User: The target is the hybrid sensory histidine kinase TorS from Escherichia coli.

Target sequence: MAGIIYTTCLPLLDEIDIARASQDSEKIKRAAHQLKSSCSSLGMRIASQLCAQLEQQPLSAPLPHEEITRSVAALEAWLHKKDLNAI

Starting nanobody, numbered sequentially along the chain: QVQLVESGGGVVQAGGSLRLSCAASGSTSNIRVMAWYRQAPGNVRRLVAAISRSGDRTNYEDSVRGRFTISRDNAENTVSLQMNSLKPEDTAIYYCNVFRLINGILYQNESWGQGTQVTVSS

Modelled complex:
Amino acid sequence: MAGIIYTTCLPLLDEIDIARASQDSEKIKRAAHQLKSSCSSLGMRIASQLCAQLEQQPLSAPLPHEEITRSVAALEAWLHKKDLNAI
Amino acid sequence: QVQLVESGGGVVQAGGSLRLSCAASGSTSNIRVMAWYRQAPGNVRRLVAAISRSGDRTNYEDSVRGRFTISRDNAENTVSLQMNSLKPEDTAIYYCNVFRLINGILYQNESWGQGTQVTVSS
Repeated sequence: MAGIIYTTCLPLLDEIDIARASQDSEKIKRAAHQLKSSCSSLGMRIASQLCAQLEQQPLSAPLPHEEITRSVAALEAWLHKKDLNAI
Repeated sequence: QVQLVESGGGVVQAGGSLRLSCAASGSTSNIRVMAWYRQAPGNVRRLVAAISRSGDRTNYEDSVRGRFTISRDNAENTVSLQMNSLKPEDTAIYYCNVFRLINGILYQNESWGQGTQVTVSS
């Protein structure tokens, strides 16, 4: 789980930032498509839906950064609780 | 509302090097992209280079790729442009700017600095 976030999701967010600043809609579409798949694999349903919207409207749709950050924080909190309850 | 101050410009001979610096101040916590632009006489301001917050993604105008290197220091909120192998066609006023993420939307900062002049003589 953490490996996909650090090796795939965070670099794709950086790529989207650069592409949005450069108005490169094709680069945004490709990065959003990959990020949608990664978010779906991690069970991050809302983030995946934002990536789908971004894929369809690459220059105008809201970016998924905040939702991904929220989803990562929730996952980390869940894992910490599981560690505390493990025997 | 970010204030931008460029520095490091000057006059150099062709083949020389310069390092530009830009300090950003004000509402800086949500800056995602920092970028350098240049404006030659009689032309529009054009993107030269951009760098992501992590520094792992960059974009360069084709004419400067391999000669210019953009870098940033997030602790100091500065962006720098190392310019090597300078050519007369690199002569321009250089400006920095930033893009901020607000409620999911990436906005270019509306204010520009005064810029810094780079002059490359033959």

All structures and outcomes here are computed, and none has been checked by experiment.

What does the nanobody mutation Leu101→Tyr do in CDR3?

Reply: It scores below the starting design, which remains the current lead. Tyrosine touches the same target residues as leucine, Leu63 and His65, while the binder's Arg32 loses its salt bridge to target Asp14. The larger ring may shift the nanobody without gaining a new partner.

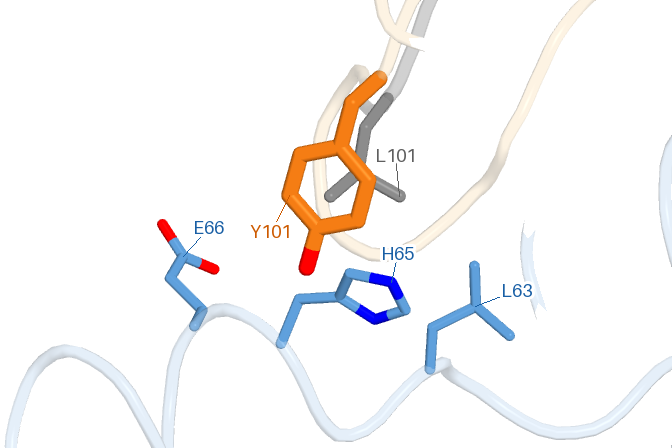
Leu101→Tyr beside target Leu63, His65 and Glu66, with the old side chain gray, the new one orange and target residues blue. Dashes in these pictures mark polar contacts in a single prediction; only those that persist from model to model count as bonds in the text.

User: What about Gly104→Asn, in the same loop?

Reply: This scores above the starting design and becomes the current lead. Asparagine keeps glycine's backbone-to-backbone hydrogen bond with target Leu63 and adds contact with target Pro62 and Glu66. Having a side chain to rest against this surface probably outweighs the contact lost between binder Leu101 and target Leu63.

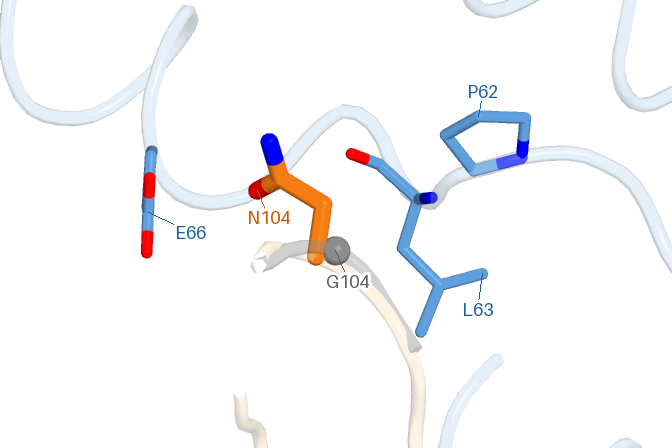
Gly104→Asn with target Pro62, Leu63 and Glu66.

User: How does Arg57→Ser in CDR2 fare?

Reply: It comes out about level with the current lead, so arginine stays. Arginine lies against target Asp14 and Glu15 and forms a salt bridge with the latter, whereas serine touches only Asp14. That charge pair apparently contributes little.

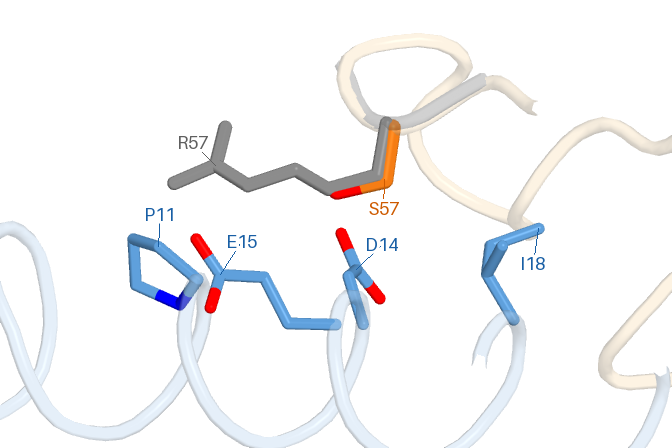
Arg57→Ser near target Pro11, Asp14, Glu15 and Ile18.

User: And Ile105→Gln in CDR3?

Reply: Glutamine scores above the current lead and is carried forward alongside Asn104. Isoleucine only grazes the target loop at Ser60, Ala61 and Pro62. Glutamine hydrogen-bonds to target Arg20 and the backbone of Ser60, so its amide seems to use polar partners that a hydrocarbon side chain cannot.

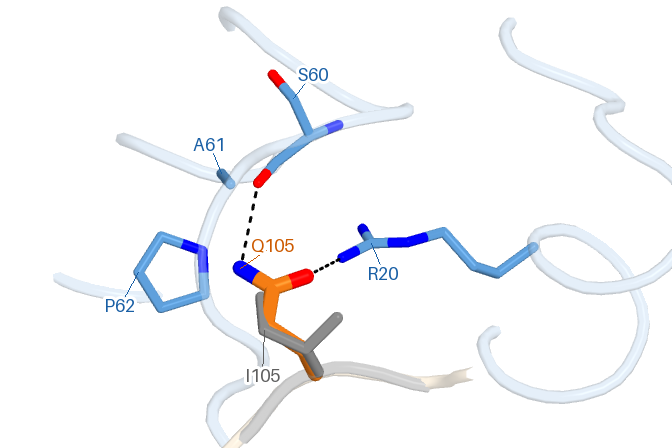
Ile105→Gln with target Arg20, Ser60, Ala61 and Pro62.

User: What happens with Arg32→Asp in CDR1?

Reply: The design scores far below the current lead, and the mutation is dropped. Arginine forms salt bridges with target Asp14 and Asp17. Aspartate loses them and puts a negative charge near Asp17, while binder Asp56 ends up close to Asp14. New hydrogen bonds, from binder Ser52 to Asp14 and binder Asn104 to the backbone of target Glu66, do not make up for what looks like attraction turned into repulsion.

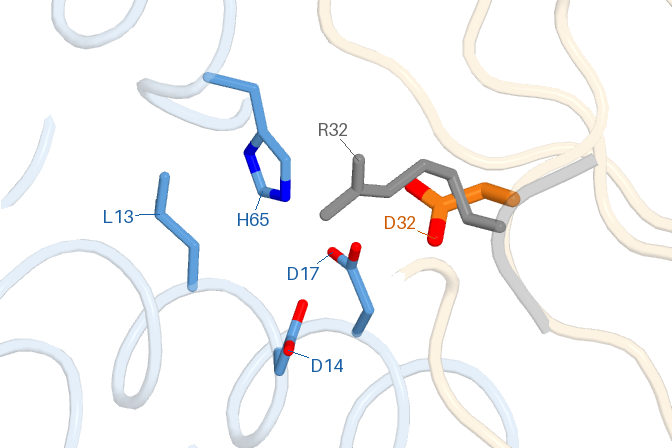
Arg32→Asp near target Leu13, Asp14, Asp17 and His65.

User: Where does Arg57→Phe land?

Reply: Roughly even with the current lead, which is unchanged. In this lead's model, arginine touches only target Asp14, and the phenyl ring extends that contact to Pro11 and Glu15. Covering more of this largely acidic surface brings no evident gain.

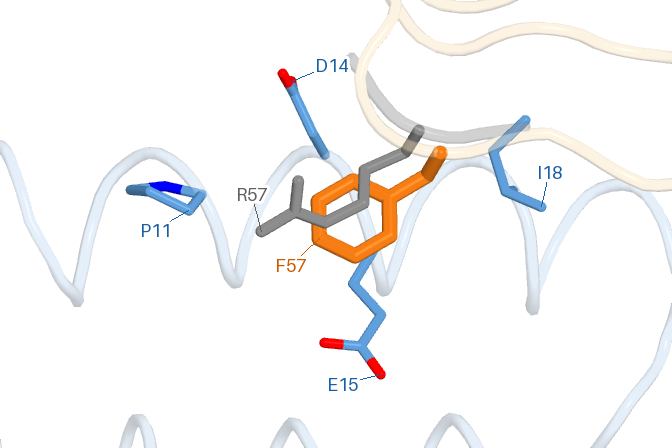
Arg57→Phe beside target Pro11, Asp14, Glu15 and Ile18.

User: What does Ala50→Ile do in CDR2?

Reply: It makes no real difference, and alanine stays. Isoleucine sits against target Ile18, which alanine hardly reaches, and binder Leu106 gains contact with target Ala21. However, binder Leu47 loses its contact with target Ser22, and binder Asn59 loses its hydrogen bond to that serine. The gains and losses may cancel.

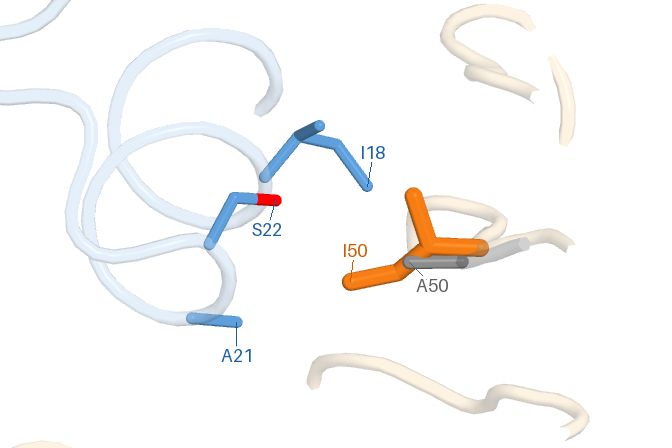
Ala50→Ile with target Ile18, Ala21 and Ser22.

User: How about Arg32→Gly?

Reply: Glycine scores far below the current lead and is set aside. The nanobody no longer has a reliably predicted placement, so there are no new contacts to interpret. Since glycine adds no negative charge, losing arginine's salt bridges to target Asp14 and Asp17 seems damaging enough even without repulsion.

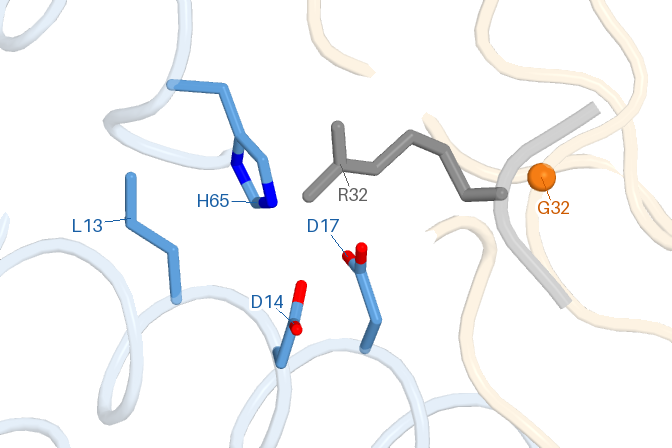
Arg32→Gly near target Leu13, Asp14, Asp17 and His65.

User: What comes of Ser54→Pro in CDR2?

Reply: It scores below the current lead, so serine is retained. Serine hydrogen-bonds to target Asp14, while proline has no donor to offer and makes no consistent contact with the target. Binder Leu106 picks up target Leu63, but the missing hydrogen bond, perhaps with a stiffer loop, seems to matter more.

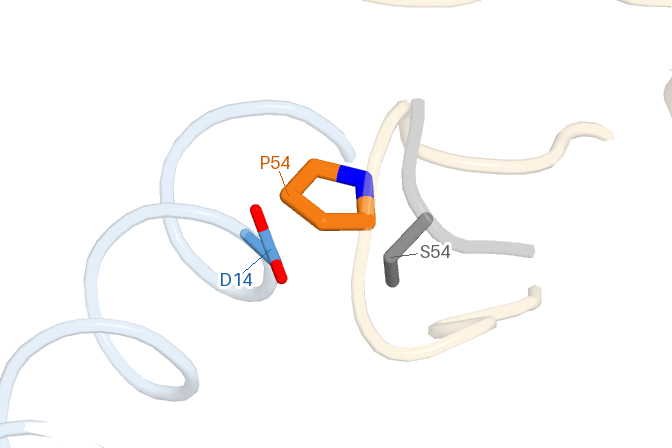
Ser54→Pro beside target Asp14.

User: And Leu106→Tyr in CDR3?

Reply: That round ends far below the current lead, and leucine stays. Tyrosine keeps leucine's contacts with target Asp17 and Arg20, adds a hydrogen bond to Asp17 and reaches Leu63. But the neighboring binder Gln105 loses its hydrogen bonds to target Arg20 and Ser60. The ring may be too bulky to fit without displacing that useful neighbor.

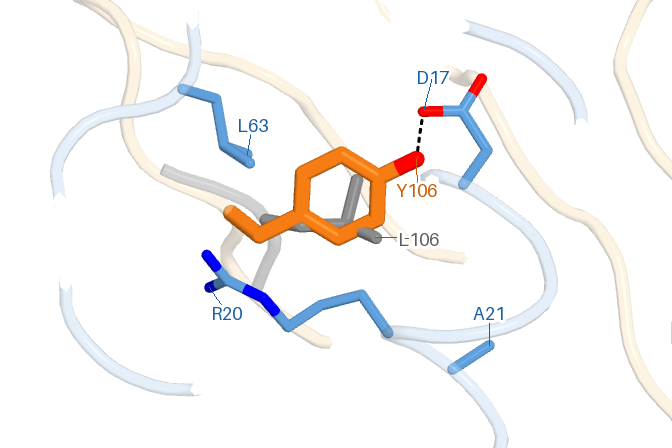
Leu106→Tyr with target Asp17, Arg20, Ala21 and Leu63.

User: How does Ser54→Thr compare?

Reply: It scores on a par with the current lead and is not adopted. Threonine preserves the hydrogen bond to target Asp14, which fits the idea that a hydroxyl is what counts here. Elsewhere, binder Arg57 forms a salt bridge with target Glu15 and binder Asp56 approaches the like-charged Asp14, with no net effect.

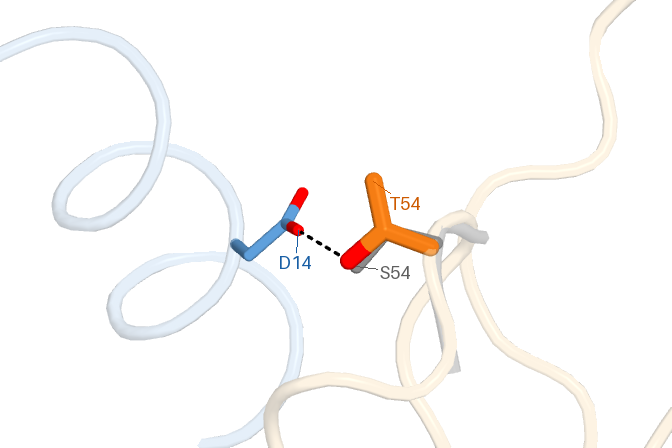
Ser54→Thr beside target Asp14.

User: What does Phe99→Pro do in CDR3?

Reply: The result is far below the current lead, which stands. Phenylalanine rests against target Ala21, whereas the proline variant yields no trustworthy model of the complex. Proline removes the large side chain and constrains the backbone near the base of CDR3, and either change could disturb the loop.

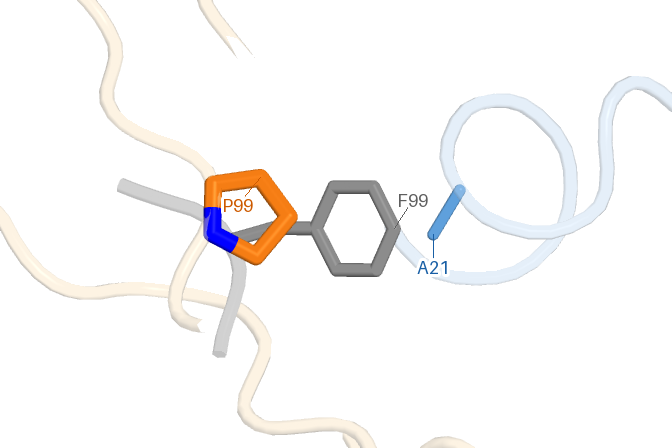
Phe99→Pro near target Ala21.

User: And Phe99→Ile?

Reply: Isoleucine scores far below the current lead and is discarded. It still touches target Ala21, but binder Val33 loses that same partner, binder Gln105 loses its hydrogen bond to target Arg20, and binder Leu106 trades target Asp17 for Leu63. Being hydrophobic is apparently not enough. A shorter side chain that branches next to the backbone may support the surrounding loops poorly.

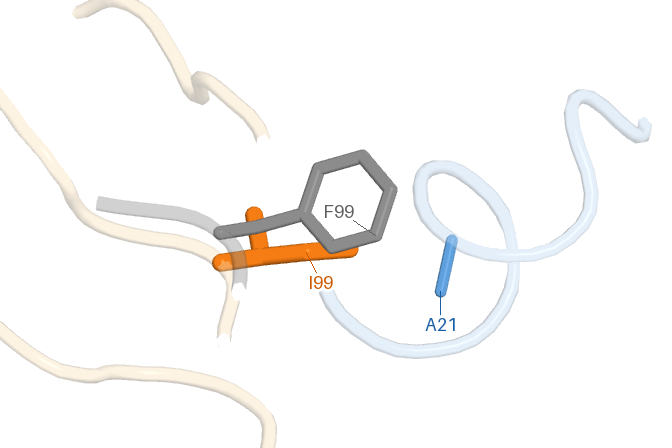
Phe99→Ile near target Ala21.

User: What is the outcome for Asn59→Tyr in CDR2?

Reply: It scores above the current lead and takes its place, with Asn104 and Gln105 retained. Asparagine touches target Ile18 and hydrogen-bonds to Ser22, while tyrosine simply lies against Ser22. The contacts alone do not explain the gain, though a broad ring may cover this part of the helix better than a small amide.

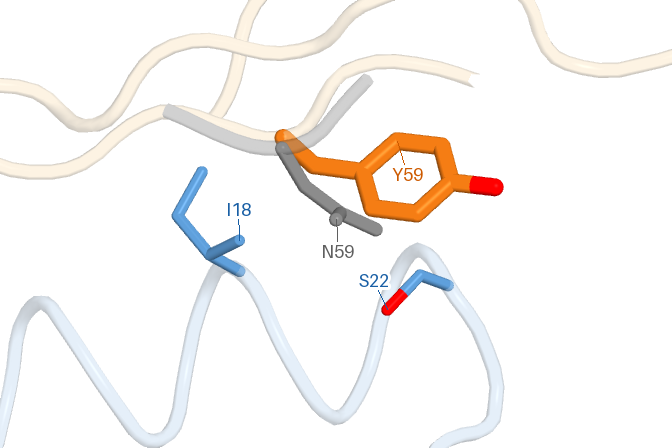
Asn59→Tyr with target Ile18 and Ser22.

User: What about Arg57→Ile?

Reply: The design is about even with the current lead, so arginine remains. Isoleucine keeps the contacts with target Asp14 and Glu15 and adds Ile18. With serine, phenylalanine and isoleucine all matching arginine, this position appears indifferent to both size and positive charge.

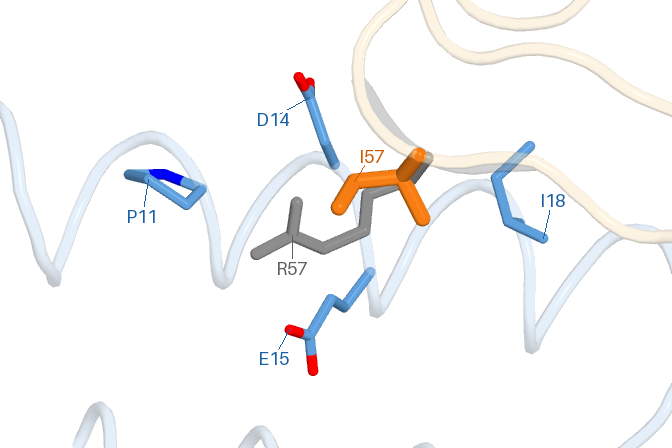
Arg57→Ile beside target Pro11, Asp14, Glu15 and Ile18.

User: How does Phe99→Met turn out?

Reply: Methionine scores about the same as the current lead, and phenylalanine is kept. It maintains the contact with target Ala21, although binder Val33 loses touch with target Ile18. An aromatic ring therefore seems optional. Unlike proline and isoleucine, both tolerated residues are long and unbranched next to the backbone, which may be the shape this site needs.

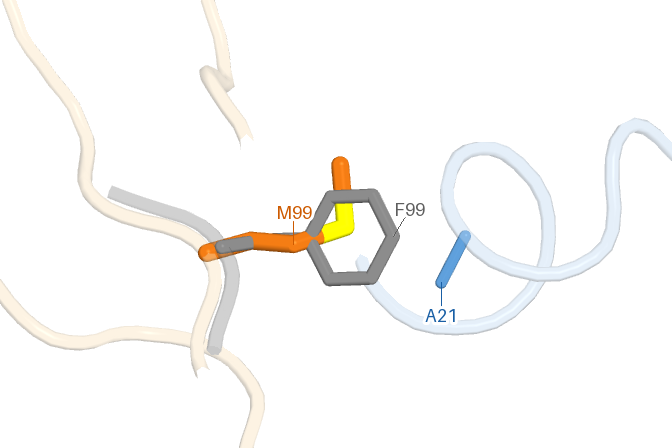
Phe99→Met near target Ala21.

User: What does Asn104→Phe change?

Reply: Very little, as it scores level with the current lead and is not taken up. The backbone hydrogen bond with target Leu63 persists. Asparagine leans on target Glu66 in this lead's model, and phenylalanine leans on Pro62 instead, apparently an even exchange.

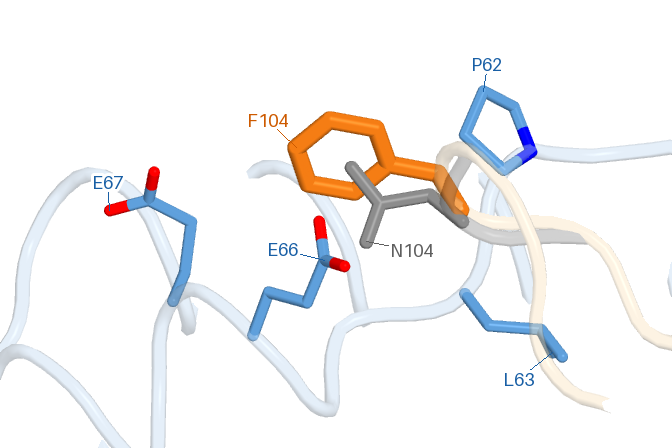
Asn104→Phe with target Pro62, Leu63, Glu66 and Glu67.

User: And Tyr59→Phe?

Reply: The two score about equally, so the current lead keeps tyrosine. Both rings lie against target Ser22. Because removing the hydroxyl changes so little, the advantage over asparagine probably comes from the ring itself.

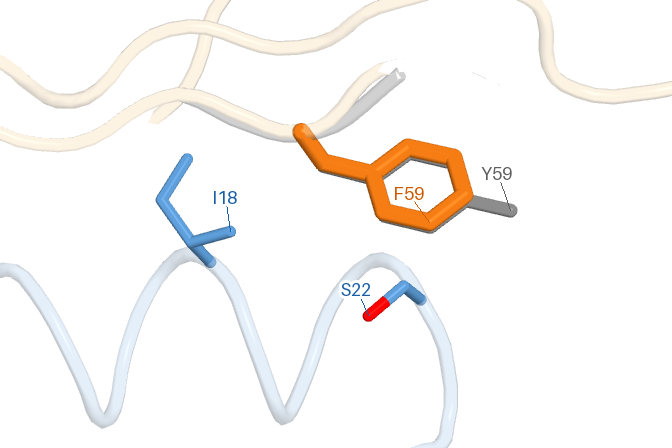
Tyr59→Phe with target Ile18 and Ser22.

User: How does Asn104→Met do?

Reply: It roughly ties with the current lead, and asparagine stays. Methionine touches target Leu50 and Pro62 in place of Glu66 and keeps the backbone hydrogen bond with Leu63. Three quite different side chains perform alike here, suggesting that having one matters more than its chemistry.

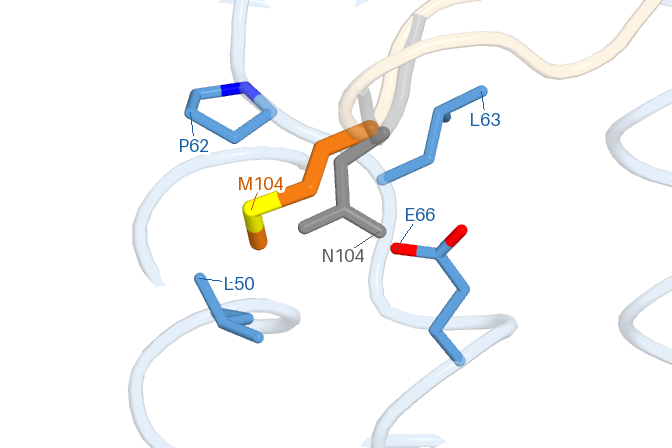
Asn104→Met with target Leu50, Pro62, Leu63 and Glu66.

User: Which design is best overall?

Reply: The one combining Gly104→Asn, Ile105→Gln and Asn59→Tyr. It scores far above the starting nanobody, and its interface is predicted with confidence.

Final sequence: QVQLVESGGGVVQAGGSLRLSCAASGSTSNIRVMAWYRQAPGNVRRLVAAISRSGDRTYYEDSVRGRFTISRDNAENTVSLQMNSLKPEDTAIYYCNVFRLINNQLYQNESWGQGTQVTVSS

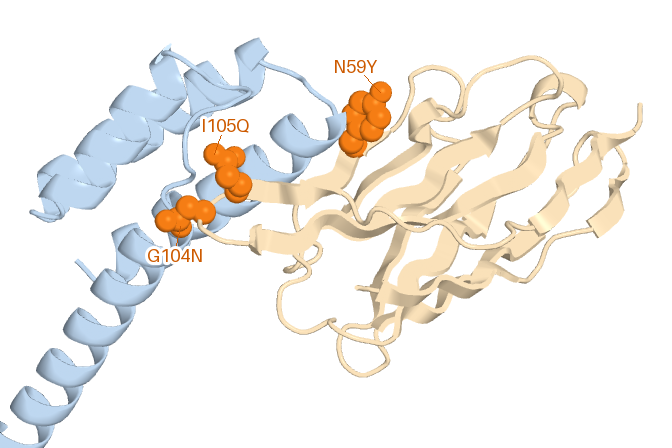
The whole final complex, with the target pale blue, the binder pale orange and side chains that differ from the start shown as orange spheres.

User: What does this target want from a binder?

Reply: The predictions favor a positive charge and a hydrogen-bond donor facing the target's acidic helix. Binder Arg32 pairs with target Asp14 and Asp17, and a small hydroxyl residue, serine or threonine, at binder position 54 bonds to Asp14. Further along that helix, they favor phenylalanine or methionine at binder position 99 against target Ala21, and an aromatic ring at 59 against target Ser22.

In CDR3, the favored arrangement is glutamine at 105, linking target Arg20 and the Ser60 backbone, with leucine at 106 against target Asp17 and Arg20. Binder position 104 bonds through its backbone to target Leu63 and does similarly well with asparagine, phenylalanine or methionine. Binder position 57 tolerates every replacement tried, and isoleucine at 50 offers no net gain.

The predictions argue against aspartate or glycine at binder position 32, proline at 54, proline or isoleucine at 99, and tyrosine at 101 or 106. An added contact is worth little if it costs the neighboring residues their salt bridges or hydrogen bonds.